User: The target is an archaeal Mut7-C RNAse domain-containing protein.

Target sequence: MKFIADGMLGKLTRWLRMLGHNVKYSNKLDDTQLIKIAKKEHRTLLTRDLELYQQATAKGINALYLKGKTEAGKLAELAEKFKIKLEIDMATSRCPKCNTRIKPVSKETIADKVEKSTFQFYNNFWECPKCGQIYWQGAHWKRIRKTLEEAKKILEKSKRKKRNEN

Starting nanobody, numbered sequentially along the chain: EVQLVESGGGLVKPGGSLRLSCAASGFDFDDDENFWFRQAPGKEREFVSAIIDRDRTVYADSVKGRFTISRDNAKNSLYLQMNSLRAEDTAVYYCVTILWEDFDWVKYWGQGTLVTVSS

Structure prediction before any mutation:
Amino acid sequence: MKFIADGMLGKLTRWLRMLGHNVKYSNKLDDTQLIKIAKKEHRTLLTRDLELYQQATAKGINALYLKGKTEAGKLAELAEKFKIKLEIDMATSRCPKCNTRIKPVSKETIADKVEKSTFQFYNNFWECPKCGQIYWQGAHWKRIRKTLEEAKKILEKSKRKKRNEN
Amino acid sequence: EVQLVESGGGLVKPGGSLRLSCAASGFDFDDDENFWFRQAPGKEREFVSAIIDRDRTVYADSVKGRFTISRDNAKNSLYLQMNSLRAEDTAVYYCVTILWEDFDWVKYWGQGTLVTVSS
């Protein structure tokens, strides 16, 4: 979906872009600019600032006040509120750095853009057409999966708690 | 703070052996990607060996069969066993790790340990 994130949410922005969402972000935008962009571009505003959240909702802007202290916690809040899928599909991922859709590239075209061991062990690569950054599902994907699984556990715990209160 | 500290370098005769160690602090080794690189005098840094996970290792052709990379997660240490050393193995050896931080790859280098292979 389309989001705009306040300056405190740089890490979350990168996660949401990899999850396939269009996220506008700058640590140089003030509250007035964030609200103006959210309204003009029909973006959901993500913030940890309660006052900004209240201002946005008073103006009819869709917003989420994020309380989670971890990226997994914030992702779970987003999944609960907006039903976003907590799985990365590289076919729809956006560059974490520049928000542009990444595209698969042939291994042969990027031989001199990655380490020899990376080139030797991995066959599937993606490139950001704007900034040229190369992506692959390396050993660090273990940590990415752990964060997503934690987010899913937090989400399921929240769903059980709501059922018990009803 | 992430730090990598190499040790075990020294002077050795051709055909000899050395074991390099790299102690990590500020993070735990795990199934992360860990590397040895080297830089000979007047040359660019070159890849020596990598350990990608528990059972996948890579070696440069020039060291294959002579060098063995290993990792001890309990001691938070990476090792390079170097056997049948040759004069062309003379270099500063660097321990390198790549850590993921929120979809950025952050590469950390040790200070290096000098290996001299000479008669």
């Amino acid at each position: 979906m389309k989001f705009i994130a306040d300056g405190m949410l740089g890490k979350l922005t990168r996660w949401l872009r990899m999850l396939g969402h269009n996220v506008k972000y700058s640590n140089k935008l003030d509250d007035t600019q964030l609200i103006k962009i959210a309204k003009k571009e029909h973006r959901t505003l993500l913030t940890r600032d309660l006052e900004l959240y209240q201002q946005a909702t008073a103006k009819g802007i869709n917003a989420l006040y994020l309380k989670g202290k971890t990226e997994a916690g914030k992702l779970a809040e987003l999944a609960e509120k907006f039903k976003i899928k907590l799985e990365i599909d590289m076919a729809t991922s956006r560059c974490p750095k520049c928000n542009t859709r990444i595209k698969p590239v042939s291994k042969e075209t990027i031989a001199d853009k990655v380490e020899k061991s990376t080139f030797q062990f991995y066959n599937n690569f993606w490139e950001c057409p704007k900034c040229g950054q190369i992506y692959w599902q390396g050993a660090h994907w273990k940590r990415i999966r752990k964060t997503l699984e934690e987010a899913k556990k937090i989400l399921e715990k929240s769903k059980r708690k709501k059922r018990n209160e009803n | 703070e992430v730090q990598l500290v190499e040790s075990g370098g020294g002077l050795v005769k051709p055909g000899g052996s050395l074991r390099l160690s790299c102690a990590a602090s500020g993070f735990d080794f795990d199934d992360d990607e860990n590397f040895w690189f080297r830089q000979a005098p007047g040359k660019e840094r070159e890849f020596v060996s990598a350990i990608i996970d528990r059972d996948r290792t890579v070696y440069a052709d020039s060291v294959k069969g002579r060098f063995t990379i290993s990792r001890d997660n309990a001691k938070n240490s990476l090792y390079l066993q170097m056997n049948s050393l040759r004069a062309e193995d003379t270099a500063v050896y660097y321990c390198v790790t790549i850590l993921w931080e929120d979809f950025d790859w952050v590469k950390y280098w040790g200070q290096g340990t000098l290996v001299t292979v000479s008669s």

Reply: All structures and binding outcomes here are computed predictions, not measurements.

User: What does W100L/D102N do to the nanobody?

Reply: It makes a far poorer predicted binder than the start, our reference. In the starting CDR3, W100 rests against target W15, H140, R143 and I144, while D102 touches target K11 and hydrogen-bonds with R14 and W15. The edited design has no reliable pose, so its contacts are unknown.

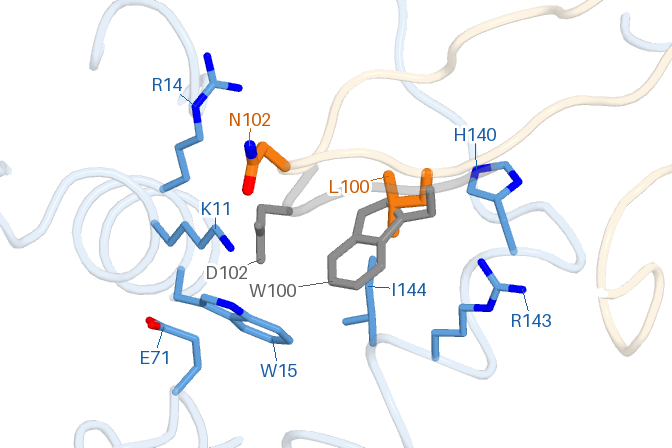
W100L/D102N near target R14, W15 and H140, with old side chains gray, new ones orange and target residues blue. Here and below, any dashes link polar atoms that lie close in one sampled model; a bond that most other predictions lack is treated as absent in the text.

User: What about W100Y/F103I?

Reply: This is also a much poorer predicted binder. Binder F103 normally sits in a largely hydrophobic target patch of R14, W15, M18, I88, P96 and I144. Shrinking both CDR3 residues may loosen the packing, but there is no dependable structure to confirm that.

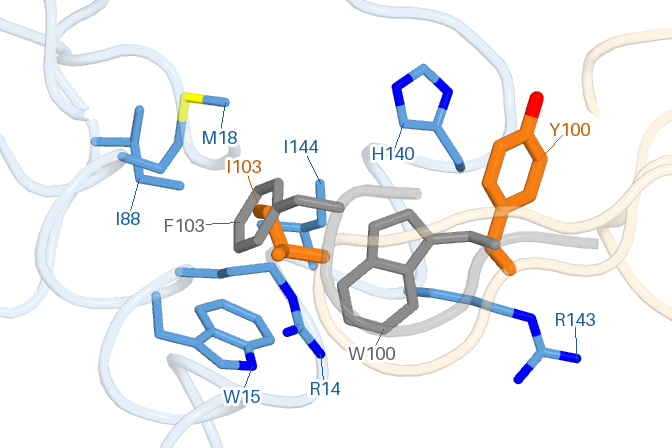
W100Y/F103I beside target W15, M18, I88 and H140.

User: And D102N alone?

Reply: The design is a poorer predicted binder. The edit removes a negative charge beside target K11 and R14, which might matter in the starting loop, although the new pose is too uncertain to tell.

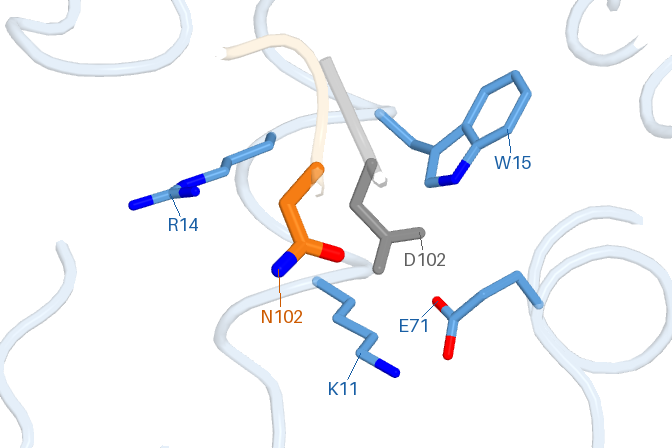
D102N with target K11, R14, W15 and E71.

User: How does D30N/D31S/E33F/W105Y fare?

Reply: It comes out a far poorer predicted binder. In the reference CDR1, D30 has no lasting contact, D31 forms a salt bridge with target K142, and E33 hydrogen-bonds to the target's A139 backbone. In CDR3, W105 lies against target W136 and H140. Removing three acids near a basic helix could be costly, but no trustworthy pose emerges and no edit is isolated.

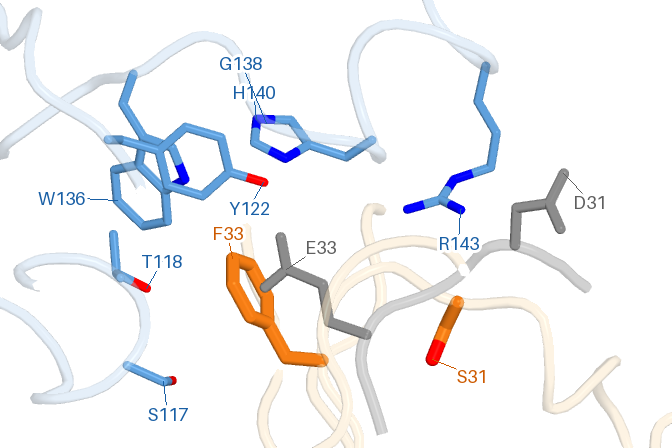
D31S/E33F near target T118, Y122, H140 and R143.

User: What happens with D32E/I98L?

Reply: Predicted binding is about the same, so the start remains the reference. The longer acid at binder position 32 keeps the salt bridge to target R143, and L98 in CDR3 grazes target E115, where isoleucine had no steady partner. Binder E33 trades target A139 for T118, among other shifts that seem to balance out.

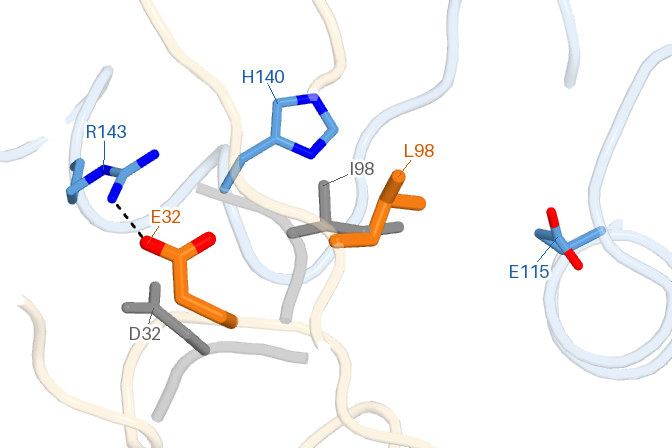
D32E/I98L with target E115, H140 and R143.

User: And I98R/L99F/W100A/D102E?

Reply: This is a comparable predicted binder, and the edits are not kept. Binder R98 gains a hydrogen bond to target T118 and contact with W136, while position 99 loses a glancing touch on target R143. Binder A100 reaches only target H140, and E102 stays beside target K11, R14 and W15. A large ring at 100 thus appears dispensable, at least alongside these edits.

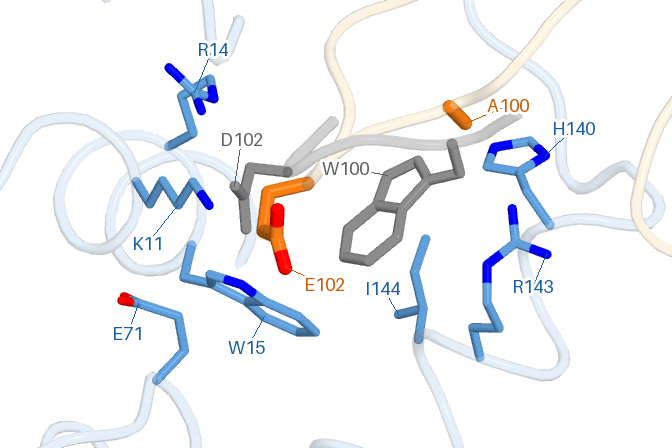
W100A/D102E near target K11, R14, W15 and H140.

User: What does D32E/I98L/W100F/W105F give?

Reply: A better predicted binder, which becomes the reference. Binder E32 retains the bridge to target R143, and L98 now leans on target W136. Of the tryptophans' target partners, F100 keeps H140 and I144, and F105 keeps W136 and H140. Since D32E/I98L alone changes little, the smaller rings probably help, perhaps by fitting more easily around target H140. Their separate contributions are unknown.

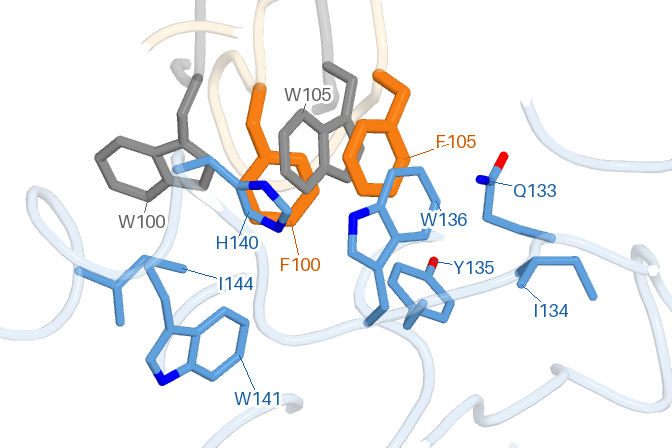
W100F/W105F among target Y135, W136, H140 and I144.

User: How about F35G/A50D/F103I/K107R?

Reply: That design is a far poorer predicted binder. In the reference, binder F35 and K107 both engage target E115, A50 brushes target S117, and F103 occupies the hydrophobic patch. Losing two rings and adding an acid might disrupt this, though the design cannot be placed reliably. Both designs containing F103I fare badly, but neither tests it alone.

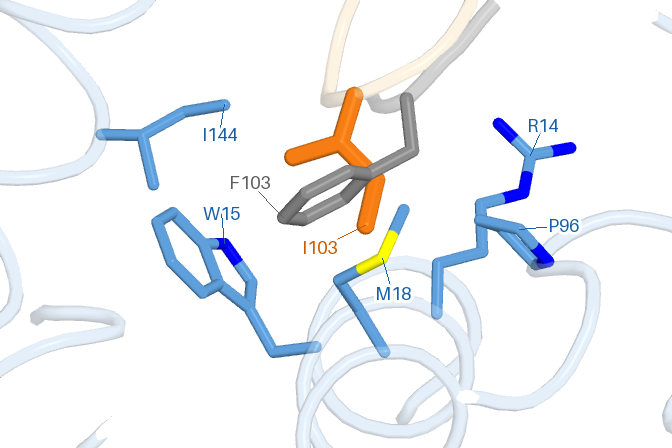
F103I with target R14, W15, M18, P96 and I144.

User: What does D102N do on the current reference?

Reply: Here it yields a better predicted binder and is carried forward. Binder N102 keeps the backbone hydrogen bond with target R14 and loses contact with K11. These contacts do not explain the gain. The same edit hurts the starting design, so its effect seems to depend on the surrounding loop.

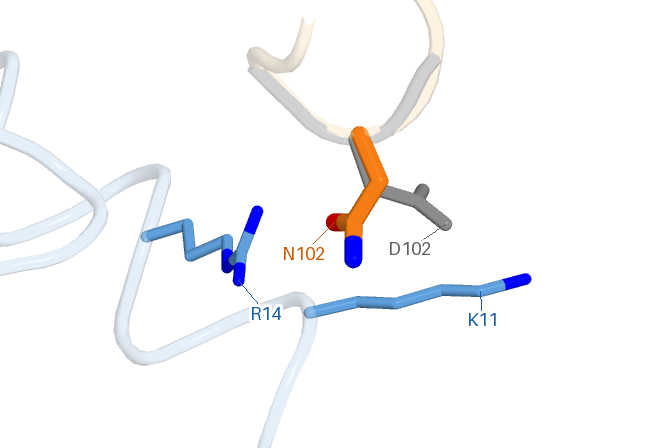
D102N beside target K11 and R14.

User: And I52L/V58F in CDR2?

Reply: The pair makes a better predicted binder and joins the reference. Binder L52 keeps target F121 but leaves S117 and Y122. Binder F58 covers target K116, S117 and Q120, without valine's contact to F121, and binder R56 gains a hydrogen bond to target Y122. The broader ring or that new bond may account for the improvement.

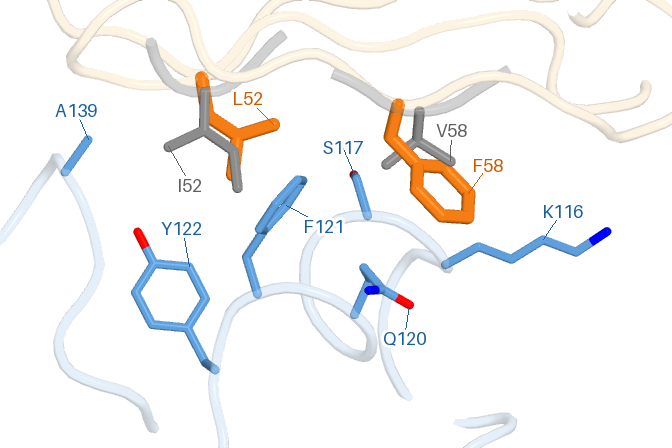
I52L/V58F near target K116, S117, Q120, F121 and Y122.

User: What comes of D53N/F105V?

Reply: A much poorer predicted binder. Binder position 53 still touches target A139 but loses its hydrogen bond to Y122. Where F105 spans target Y135, W136 and H140, valine reaches only W136, suggesting it is too small for this aromatic surface. The bridge from binder D31 to target K142 also disappears.

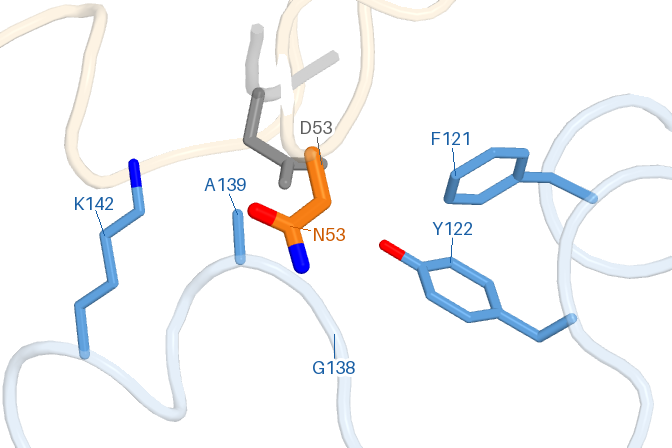
D53N with target F121, Y122, G138, A139 and K142.

User: How does D53S/F58N compare?

Reply: It is a far poorer predicted binder than the reference. Binder S53 also lacks the bond to target Y122. Binder N58 hydrogen-bonds to target Q120 and touches F121, but gives up K116 and S117. A small polar side chain may be a weak substitute for the ring, though either edit could be responsible.

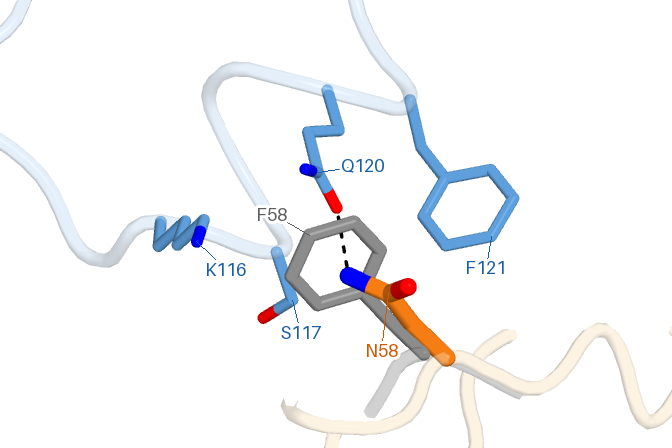
F58N beside target K116, S117, Q120 and F121.

User: What about F35V/T57I/F58W/F100Y?

Reply: The result is a far poorer predicted binder. Binder W58 adds target F121 to its contacts, I57 only skims that residue as threonine did, and Y100 keeps target H140 and I144. However, V35 loses target E115, and binder D53 and R56 both lose their bonds to target Y122. Those losses may outweigh the added contacts.

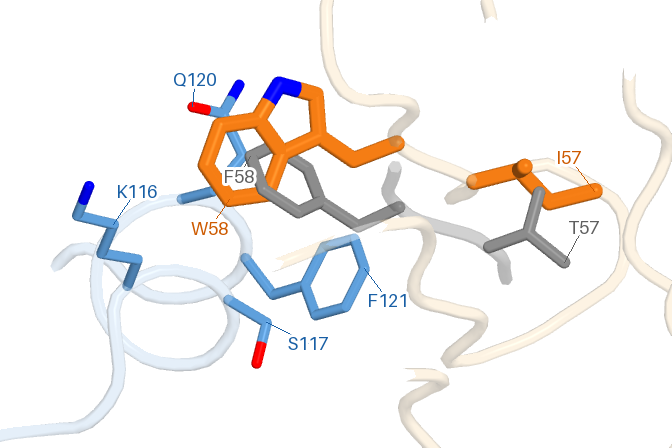
T57I/F58W near target K116, S117, Q120 and F121.

User: And F29L/L99R/F100L/F103W?

Reply: This is a better predicted binder, and all four edits enter the reference. Binder W103 keeps phenylalanine's partners and adds target I88 and W141, plausibly filling the hydrophobic patch more fully. Binder L100 retains target H140, loses I144 and gains a backbone hydrogen bond with R143. Position 29 stays out of contact, while R99 brings a potentially repulsive charge near target R143. Binder D30 takes over the bridge to target K142 from D31.

No single edit can be credited. Binder D53 and R56 lose their bonds to target Y122 here too, so those bonds appear not to be essential.

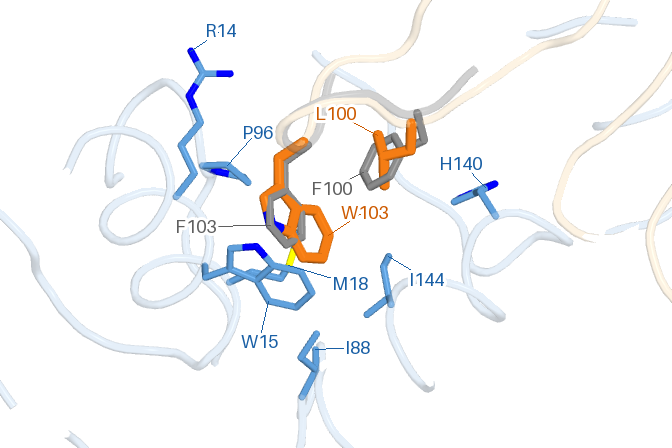
F100L/F103W among target W15, M18, I88, P96, H140 and I144.

User: What does F35M/A50R/L52K/R56K do?

Reply: It produces a much poorer predicted binder. In the reference, binder F35 meets target E115, A50 lies near target S117, and L52 and R56 rest on target F121. Long, positively charged side chains at 50 and 52 may fit badly there, but without a credible pose this remains an inference.

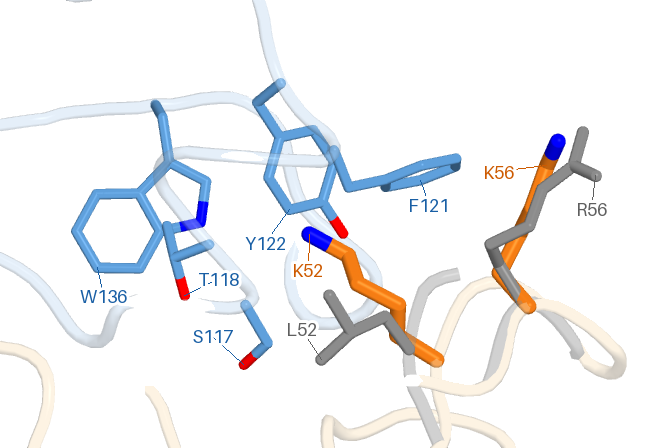
L52K/R56K overlaid on the reference pose, near target S117, F121 and Y122.

User: Which design is best overall, and what does this target want?

Reply: The best carries F29L/D32E/I52L/V58F/I98L/L99R/W100L/D102N/F103W/W105F and is a far better predicted binder than the start.

Its sequence: EVQLVESGGGLVKPGGSLRLSCAASGFDLDDEENFWFRQAPGKEREFVSAILDRDRTFYADSVKGRFTISRDNAKNSLYLQMNSLRAEDTAVYYCVTLRLENWDFVKYWGQGTLVTVSS

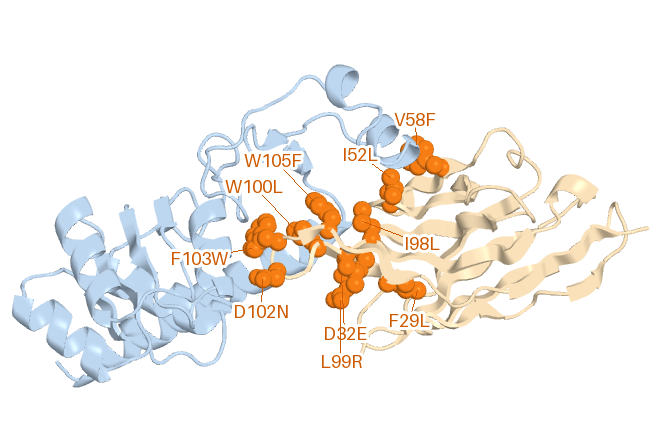
The final complex, with the target pale blue, the binder pale orange and side chains that differ from the start as orange spheres.

The predictions favor a CDR3 built around hydrophobic packing: a large aromatic at 103 for the target patch around W15, M18 and I144, phenylalanine at 105 against target W136 and H140, and leucines at 98 and 100 alongside. Position 100 need not be aromatic, and asparagine at 102 helps only in the remodeled loop.

Elsewhere, they favor CDR1 acids at 30 and 32 facing target K142 and R143, with E33 available for hydrogen bonds. Binder F35 and K107 flank target E115, while leucine at 52 and phenylalanine at 58 cover the target helix from S117 to F121.

They disfavor designs that replace the rings at 35, 58, 103 or 105 with small side chains, strip the CDR1 acids, or put charges at 50 and 52. These warnings come from combined edits, so they are less certain for any one position.